# An antibody meets the glycine loop of a UPF0235 protein

A glycine in a surface loop is the most distinctive residue of this site on the UPF0235 protein Nit79A3_2621, from Pseudomonadota. Having no side chain, it lets a partner approach its backbone closely, and both chains of the starting antibody Fv rest against it.

The target sequence is: MSWYRYDDANNLVLTLHIQTGAKNTEAAGLHGDALRIKLAAAPVEGKANAALLKFLAKHFDVPLSQVILRQGDKSRHKVIIIQQSGCGPDVLYSELQS

The starting antibody is: VH: QVQLQESGPGLVKPSETLSLTCTVSGFSIDLNFWHWVRQAPGKGLEWLGVIRSGGGSSYNTPFTSRLTISVDTSKNQFSLKLSSVTAADTAVYYCARSYKTAFDHWGQGTLVTVSS VL: EIVLTQSPDFQSVTPKEKVTITCRASQSVSNHLHWYQQKPDQSPKLLIKHASTLESGIPSRFSGSGSGTDFTLTINSLEAEDAATYYCQQYSNGIWTFGQGTKLEIK

This is the structural model for those sequences.
């Protein structure tokens, strides 16, 4: 049901739907059970993935090595693991925390 | 506005279980990290543990065998149970929310005294 | 385990003076270092987040600096209402930790 969960090691698991070619990278509501992310990156597979991982590492304040693309290397639907972050999923929606 | 309020018995007998509830209002409990912090009389702040809605809990090392933190999303509440208490567990207990690792909202605190 | 050591433990200060409180971490905490004020019989209040960012509603006489292991809270012109106990707090690897506190009193 939710676009996020915690695994047995307390890592954050995100289910994302990716749209490339945006002006700015941002979360843009839900797409089914996934969080939609608009990416400011060309629709070229390697560049889009790299931009996504950098965006997530920044928002969850972890090194890039702690952001793992688990599934969806060539798909708009991606499963991402964020390891050892003290930040919760709400950092992707700053307006939702009030 | 986000508001947190602790509730539970103010007096607990030695060897029994201290049980507290934090009621969260003005915000869904689902997204943030929810913590218990305590302060013994005249002493500093001590972090006890955290629960992540939709995830597990983590506890400060001295408490891993005695502490359970749980969440009831239907009531927008999270709870603390600390077993086998002694006089050293007498403290003001705070519930708190963290955002980007900082505690930005705190309950008013509730004193729990462990005494016969 | 990361230990936060504050200095001093206690300071008696005169209004209008500049006050500096330090917090030293036993290991780097990056910018996950925050400062709180606690007045008697009150809950702690967040003052400074992420080493140097002033929380909304906090007077500009408060500032924070530092990175890694050495951090400083500064009160640039002390007011009488600033008499309180001040705590630093860090996050690293799933654990939140507080410093032992610094008590400020007004002379």
């Amino acid at each position: 049901m939710s676009w996020y969960r915690y695994d047995d090691a307390n890592n954050l698991v995100l289910t994302l739907h990716i749209q490339t070619g945006a002006k700015n990278t941002e979360a843009a509501g839900l797409h089914g059970d996934a969080l939609r992310i608009k990416l400011a990156a060309a629709p070229v597979e390697g560049k889009a993935n790299a931009a996504l991982l950098k965006f997530l590492a920044k928002h969850f304040d972890v090194p890039l090595s702690q952001v793992i693309l688990r599934q969806g290397d060539k798909s708009r639907h991606k499963v991402i693991i964020i390891q050892q972050s003290g930040c919760g999923p709400d950092v992707l929606y700053s307006e939702l925390q009030s | 506005q986000v508001q947190l309020q602790e509730s539970g018995p103010g007096l607990v007998k030695p060897s029994e279980t201290l049980s507290l509830t934090c009621t969260v209002s003005g915000f869904s409990i689902d997204l943030n990290f929810w913590h218990w912090v305590r302060q013994a009389p005249g002493k500093g702040l001590e972090w006890l543990g955290v629960i992540r809605s939709g995830g597990g809990s983590s506890y400060n090392t001295p408490f891993t065998s005695r502490l359970t933190i749980s969440v009831d999303t239907s009531k927008n509440q999270f709870s603390l149970k600390l077993s086998s208490v002694t006089a050293a567990d007498t403290a003001v207990y705070y519930c708190a929310r963290s955002y980007k690792t900082a505690f930005d909202h705190w309950g008013q605190g509730t004193l729990v005294t462990v005494s016969s | 385990e990361i230990v936060l050591t504050q200095s001093p433990d206690f300071q008696s200060v005169t209004p209008k003076e500049k006050v500096t409180i330090t917090c030293r971490a036993s290991q780097s905490v990056s910018n996950h270092l925050h400062w709180y004020q606690q007045k008697p019989d009150q809950s702690p209040k967040l003052l400074i987040k992420h080493a140097s960012t002033l929380e909304s509603g906090i007077p500009s006489r408060f500032s924070g600096s530092g990175s890694g292991t050495d951090f400083t809270l500064t009160i640039n012109s002390l007011e009488a209402e600033d008499a309180a106990t001040y705590y630093c707090q860090q996050y690293s690897n799933g654990i939140w930790t507080f410093g032992q506190g610094t008590k400020l009193e007004i002379k």

Residues are numbered sequentially along each chain, without a standard antibody scheme. All structures here are computer predictions, and every outcome is calculated from the modelled interface rather than measured.

That glycine is the target's Gly86, surrounded by heavy-chain Phe33, heavy-chain Thr101 and light-chain Tyr91. The site also includes a target strand carrying Tyr4 and Tyr6, a helical stretch with Asp90, Val91 and Gln97, and Asp61 in another loop. Each step mutates the template, meaning the best design so far, which at first is the starting antibody.

## The strand and the glycine loop

Step 1, heavy-chain L31G in CDR-H1, leaves predicted affinity about the same. The leucine lies against the target's Tyr4 and Asp90, whereas glycine only grazes that area. Hydrogen bonds from the heavy-chain Asp30 backbone to target Tyr4 and from heavy-chain Asn32 to target Asp90 also disappear. The contacts do not explain why these losses cost so little, and the template keeps its leucine.

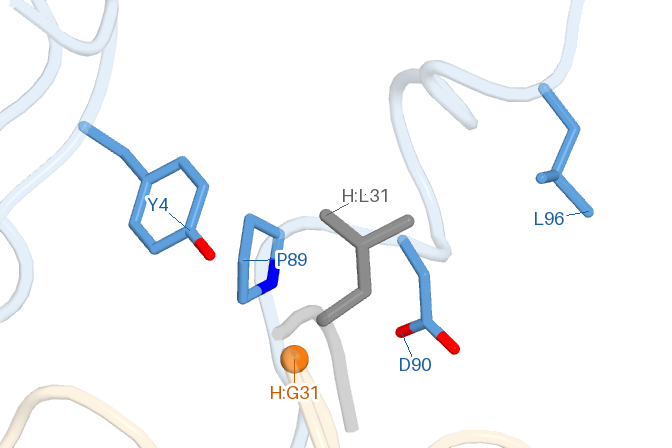
Heavy-chain L31G, with the old side chain in gray, the new residue in orange, and target Tyr4, Pro89, Asp90 and Leu96 in blue. Only one of the repeated predictions is pictured each time, with dashes for its possible hydrogen bonds; only those that persist from model to model count as bonds in the text.

Step 2 combines heavy-chain G54Y/light-chain Y91N, and predicted affinity is far lower. In the template, heavy-chain Gly54 of CDR-H2 skims the target's Arg5 and Tyr6. Light-chain Tyr91, in CDR-L3, covers target Ser85 and Gly86 and hydrogen-bonds to the backbone of Gln84 and Gly86. The variant cannot be placed reliably on the target, and either added bulk by the strand or the missing ring could be responsible.

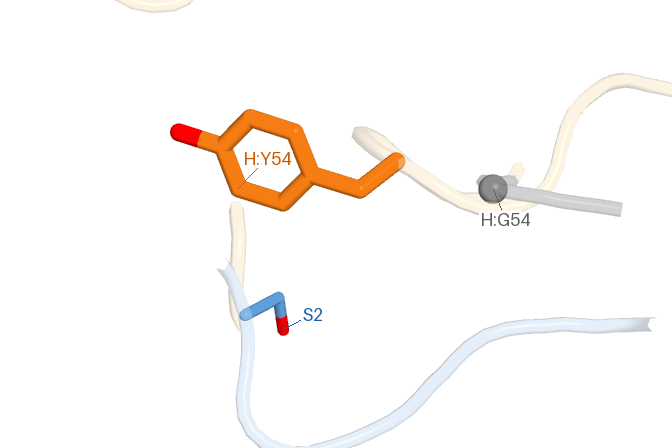
Heavy-chain G54Y, shown with target Ser2.

With light-chain Y91F, step 3, predicted affinity is essentially unchanged. Phenylalanine lacks the hydroxyl and loses the backbone hydrogen bonds, but still covers the target's Ser85 and Gly86. This suggests that the ring, a flat surface suited to exposed backbone, matters more than the hydroxyl. The mutation is not carried forward.

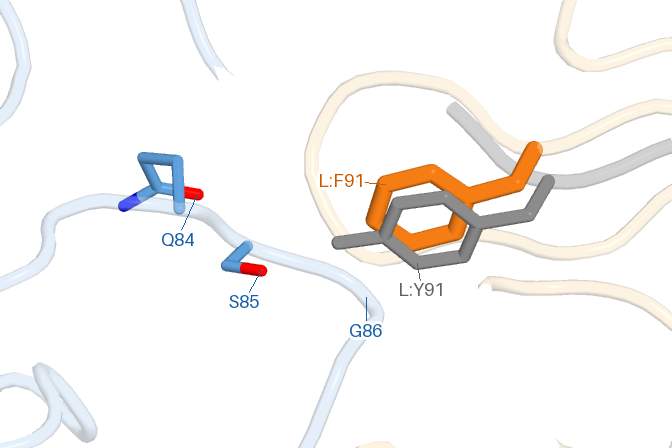
Light-chain Y91F beside target Gln84, Ser85 and Gly86.

## CDR-H3 and the surrounding loops

Step 4, heavy-chain Y99L, is predicted to impair binding. This CDR-H3 tyrosine lies across the target's Asp90, Val91 and Gln97 and forms a hydrogen bond with Gln97. Leucine is hydrophobic but shorter, and its side chain cannot make that bond. It probably covers the helical patch less well, although its modelled position is uncertain.

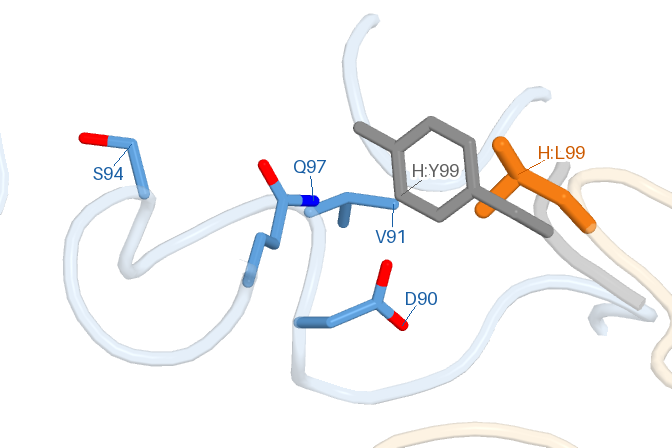
Heavy-chain Y99L with target Asp90, Val91, Ser94 and Gln97.

Next door, heavy-chain K100E in step 5 decreases predicted affinity sharply. The lysine rests against the target's Cys87 and Val91, while the glutamate variant has no dependable bound arrangement. The mutation both shortens the side chain and reverses its charge at a site containing acidic residues, so either change could hurt.

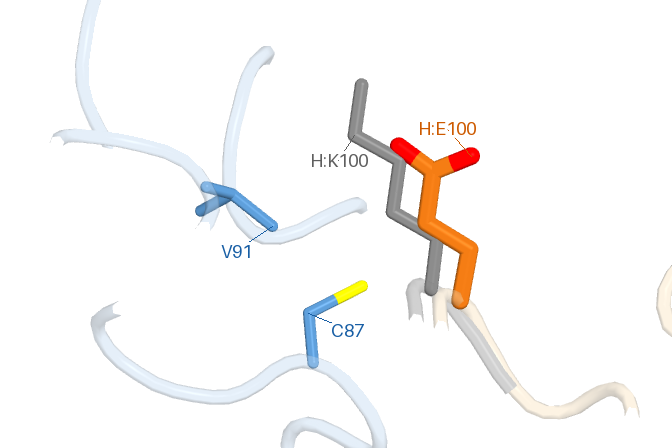
Heavy-chain K100E with target Cys87 and Val91.

Step 6 tries heavy-chain K100S, and predicted affinity is again much lower. No trustworthy new contacts emerge. Since serine is neutral, repulsion cannot be the whole explanation at this position. Losing lysine's reach toward target Cys87 and Val91, or its positive charge, would fit both results.

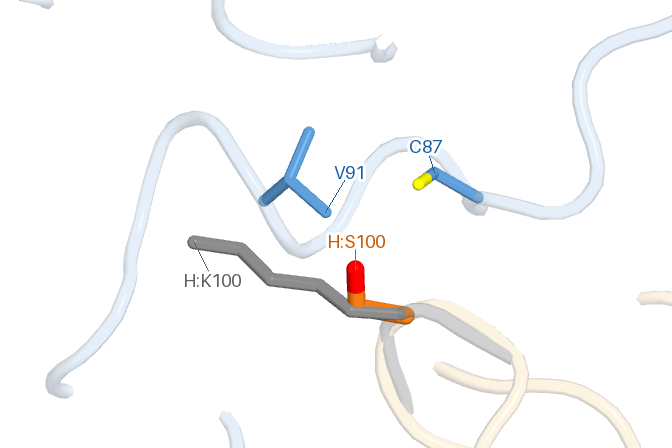
Heavy-chain K100S laid onto the template's pose, with target Cys87 and Val91.

Heavy-chain G54Y returns alone in step 7 and lowers predicted affinity. Glycine's light touch on target Arg5 and Tyr6 gives way to an uncertain pose. Perhaps there is no room for a ring, or the loop needs glycine's backbone freedom. The loss is smaller than in step 2, suggesting that light-chain Y91N added harm there.

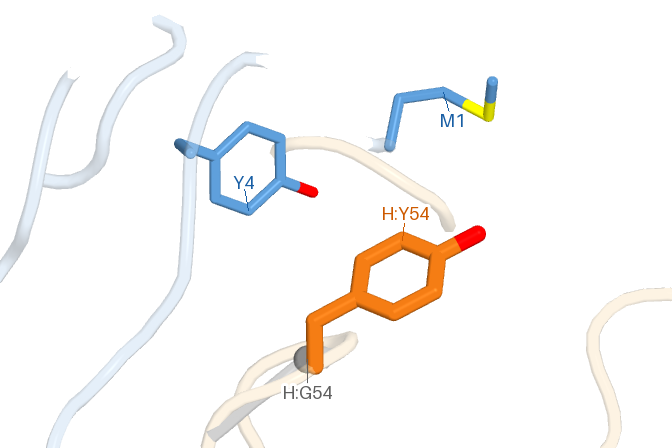
Heavy-chain G54Y with target Met1 and Tyr4.

Step 8, heavy-chain S53M/light-chain Y91T, is predicted to impair binding severely. Heavy-chain Ser53 only brushes the target's Tyr4 and Tyr6, and neither new side chain can be located with confidence. As in step 2, CDR-H2 gains bulk while the ring over target Gly86 is removed, and the two effects cannot be separated.

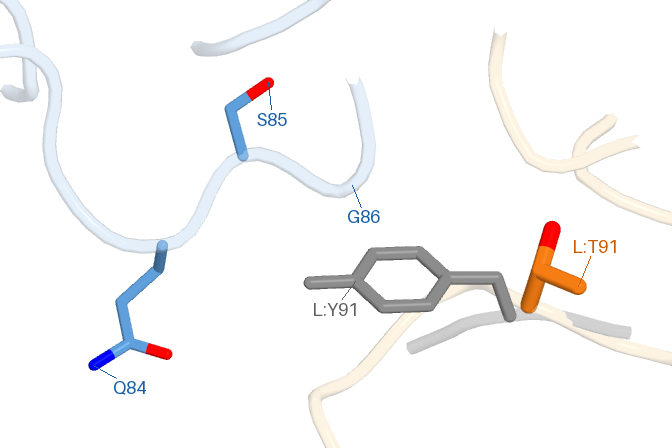
Light-chain Y91T laid onto the template's pose, with target Gln84, Ser85 and Gly86.

In step 9, heavy-chain T101K makes no appreciable difference to predicted affinity. Threonine touches the target's Gly86. Lysine keeps that contact, reaches Cys87, and forms both a salt bridge with target Asp61 and a hydrogen bond to its backbone, while light-chain Tyr91 loses contact with target Ser85. The cost of immobilizing a flexible side chain and stripping water from charges may cancel the gains. Threonine stays.

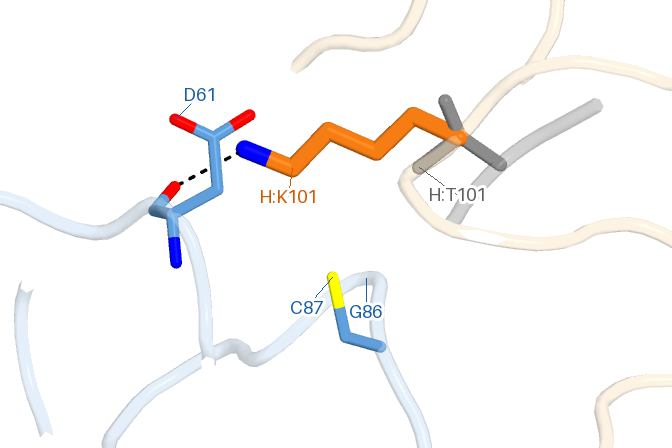
Heavy-chain T101K with target Asp61, Gly86 and Cys87.

Predicted affinity decreases steeply with heavy-chain Y99P in step 10. The tyrosine's contacts with target Asp90, Val91 and Gln97 have no reliable replacement in the model. Proline removes the aromatic surface and restricts the backbone, so it may also distort CDR-H3.

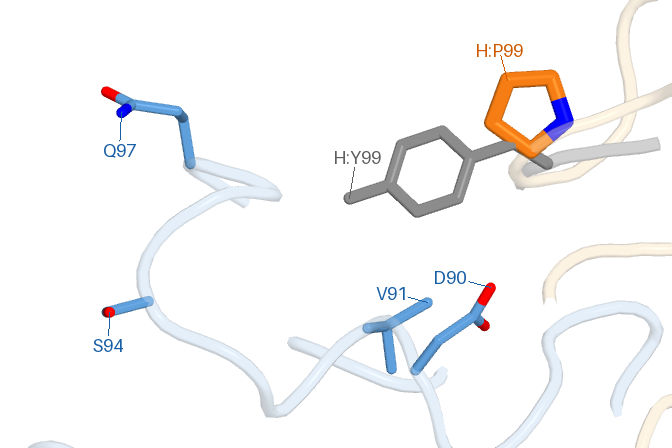
Heavy-chain Y99P with target Asp90, Val91, Ser94 and Gln97.

Step 11, heavy-chain Y99N, also gives far lower predicted affinity. The bound geometry is unresolved, but asparagine, though able to hydrogen-bond, is probably too small and polar to cover the target's Val91 and its neighbors. Leucine's milder loss suggests that hydrophobic bulk does part of the tyrosine's job.

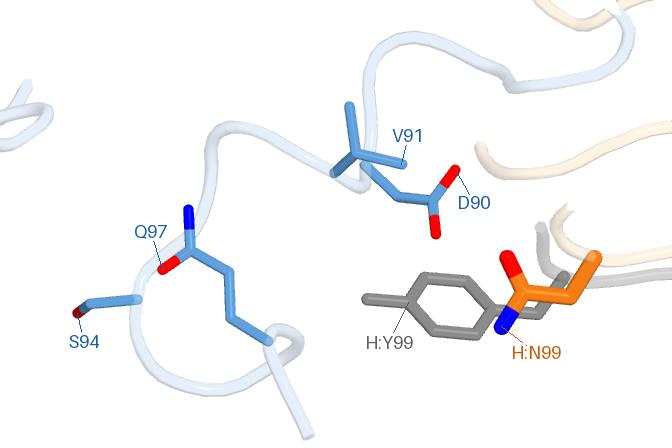
Heavy-chain Y99N with target Asp90, Val91, Ser94 and Gln97.

Heavy-chain K100A, in step 12, is predicted to impair binding greatly. The model again settles on no clear pose, and a methyl group seems unable to replace lysine against target Cys87 and Val91. Acidic, polar and nonpolar replacements all fare badly, but each gives up both length and positive charge, so either could be what matters.

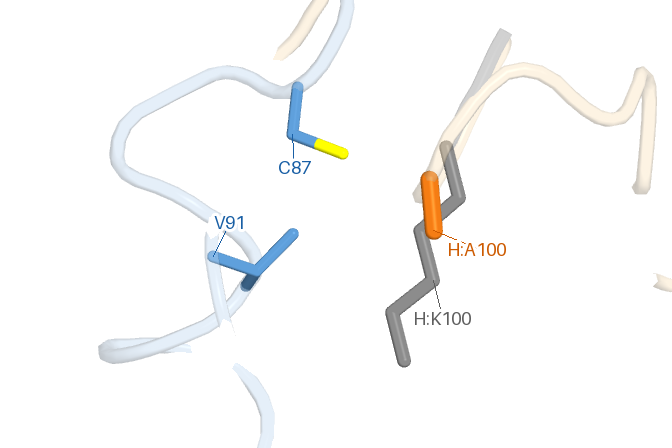
Heavy-chain K100A with target Cys87 and Val91.

## Around the target's Asp90 and Tyr4

Step 13 makes heavy-chain N32K in CDR-H1, and predicted affinity increases. Asparagine forms a hydrogen bond with the target's Asp90, whereas lysine lies against it and makes a salt bridge. The charge pairing plausibly outweighs the contacts lost between heavy-chain Leu31 and target Tyr4 and between heavy-chain Arg52 and target Asn10. This variant becomes the template.

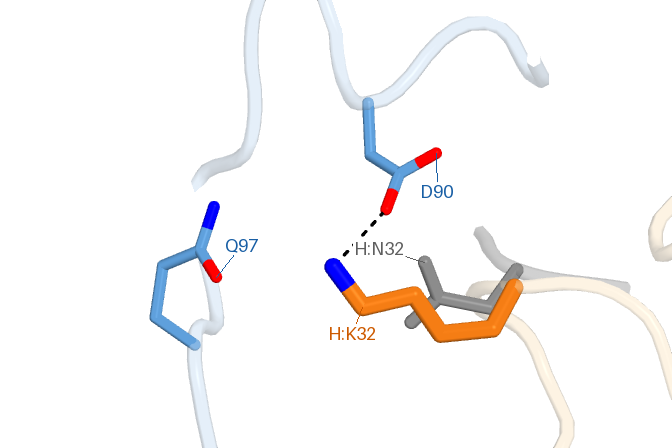
Heavy-chain N32K with target Asp90 and Gln97.

Step 14 adds heavy-chain R52L/light-chain Y91F, and predicted affinity is much lower than the new template's. Heavy-chain Arg52 had rested on target Tyr6, and light-chain Tyr91 on the glycine loop, but the variant's contacts are too uncertain to read. Because Y91F was tolerated in step 3, suspicion falls on losing the arginine, whose flat, charged end suits aromatic neighbors. R52L is not tested alone, however.

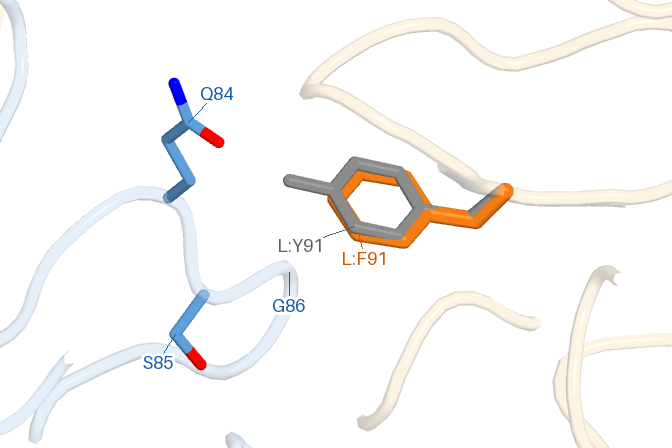
Light-chain Y91F laid onto the template's pose, with target Gln84, Ser85 and Gly86.

Step 15 repeats heavy-chain L31G, which is now predicted to improve binding. In this template the leucine leans on target Leu96, while glycine instead makes a backbone hydrogen bond to target Tyr4. Heavy-chain Arg52 regains target Asn10, and the heavy-chain Gly56 backbone hydrogen-bonds to it too. Meanwhile, heavy-chain Lys32 loses its salt bridge, and light-chain Tyr91 its contact with target Ser85.

The only sequence difference from step 1 is the neighboring lysine, so the value of this glycine depends on context. Together they may let the heavy chain settle better along the target's strand. The template now carries heavy-chain L31G/N32K.

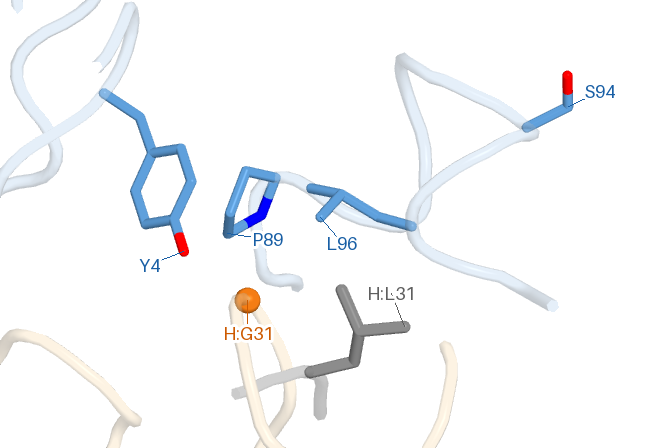
Heavy-chain L31G with target Tyr4, Pro89, Ser94 and Leu96.

## Across the heavy-chain face

Step 16 revisits heavy-chain Y99N, and predicted affinity decreases sharply. Where tyrosine spans target Asp90, Val91 and Gln97, asparagine makes no consistent contact. Elsewhere, heavy-chain Asp30 and Ser58 gain hydrogen bonds to target Tyr4 and Asn10, respectively, and the heavy-chain Lys32 salt bridge returns. Heavy-chain Gly31 and Gly56 lose their backbone hydrogen bonds, and heavy-chain Phe27 leaves target Ser98. The new polar contacts apparently cannot make up for the ring.

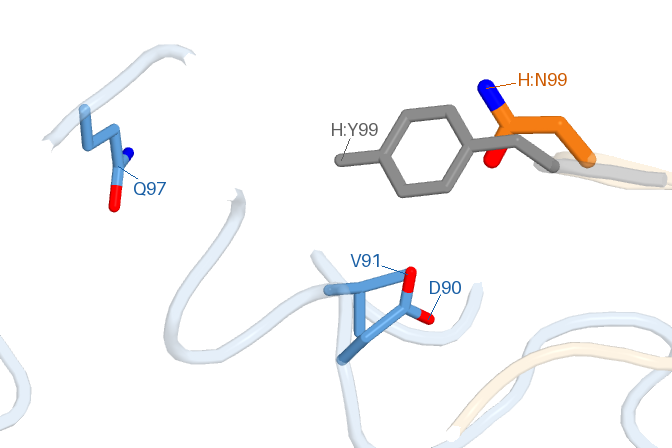
Heavy-chain Y99N with target Asp90, Val91 and Gln97.

With heavy-chain T101M in step 17, predicted affinity is far lower. Threonine sits against target Gly86, but the methionine variant yields no convincing complex. Size alone is an unlikely cause, since lysine was tolerated on an earlier template. A long side chain here may need to pay its way by pairing with target Asp61, which uncharged methionine cannot do.

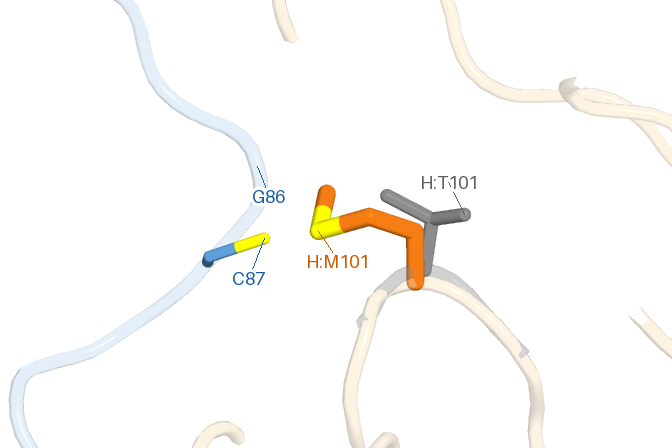
Heavy-chain T101M laid onto the template's pose, with target Gly86 and Cys87.

Step 18 introduces heavy-chain F33L/S53D, and predicted affinity is higher. Heavy-chain Phe33 presses on target Gly86, Cys87 and Gly88, which leucine only skims. Heavy-chain Asp53 turns serine's glancing contact with the strand into a hydrogen bond with target Tyr4, and a carboxylate is a good acceptor for such a bond.

Heavy-chain Lys32 also gains a hydrogen bond to the backbone of target Ser98, and light-chain Tyr91 recovers target Ser85, while heavy-chain Gly56 loses its bond to target Asn10. The gain could come from the new polar contact, from a smaller side chain letting the loops shift, or from both. The two mutations are kept together.

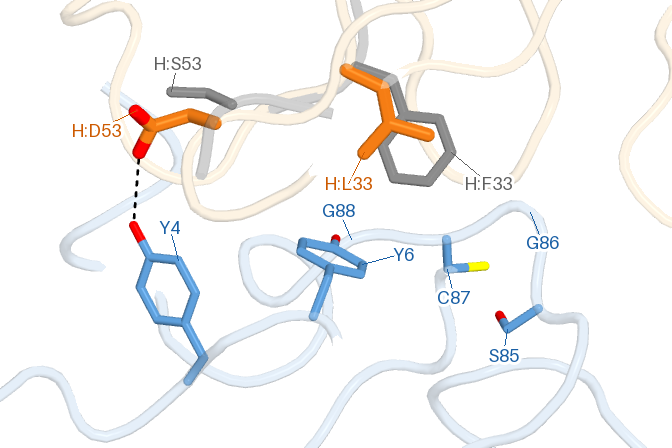
Heavy-chain F33L/S53D with target Tyr4, Tyr6, Ser85, Gly86, Cys87 and Gly88.

## The interface as a whole

The best design carries heavy-chain L31G/N32K/F33L/S53D and an unchanged light chain. Its predicted affinity is far higher than the starting antibody's, and its interface is modelled with confidence.

Its sequence is: VH: QVQLQESGPGLVKPSETLSLTCTVSGFSIDGKLWHWVRQAPGKGLEWLGVIRDGGGSSYNTPFTSRLTISVDTSKNQFSLKLSSVTAADTAVYYCARSYKTAFDHWGQGTLVTVSS VL: EIVLTQSPDFQSVTPKEKVTITCRASQSVSNHLHWYQQKPDQSPKLLIKHASTLESGIPSRFSGSGSGTDFTLTINSLEAEDAATYYCQQYSNGIWTFGQGTKLEIK

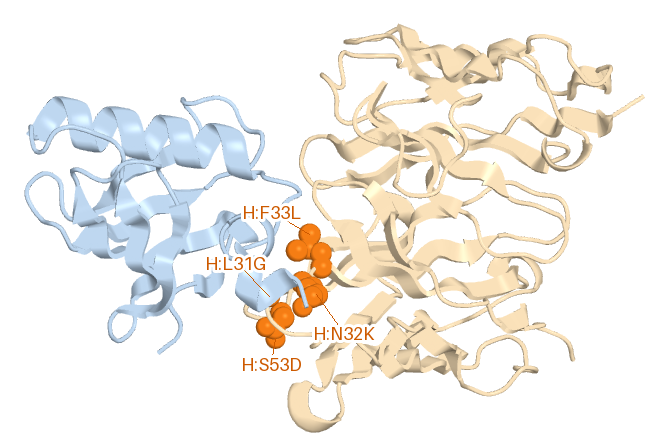
The whole final complex, with the target pale blue, the antibody pale orange, and side chains that differ from the start as orange spheres.

The predictions favor preserving the CDR-H3 core: a tyrosine at heavy-chain 99 across target Asp90, Val91 and Gln97, and a long, positively charged lysine at heavy-chain 100 against target Cys87 and Val91. Over target Gly86, they appear to favor an aromatic ring at light-chain 91, with threonine or lysine at heavy-chain 101.

Around that core, they favor glycine beside lysine at heavy-chain 31 and 32, and leucine at 33 together with aspartate at 53. In the final model, heavy-chain Gly31 and Asp53 hydrogen-bond to target Tyr4, heavy-chain Lys32 reaches the backbone of target Leu96 and Ser98, and heavy-chain Arg97 supplies the salt bridge to target Asp90. Heavy-chain Arg52, against target Tyr6 and Asn10, is probably worth keeping.

The predictions disfavor smaller residues at heavy-chain 99 and 100, a bulky ring at heavy-chain 54, and methionine at heavy-chain 101. They reward a binder that leaves its core packing intact and adjusts CDR-H1 and CDR-H2 to make polar contacts with the target's strand and C-terminal end.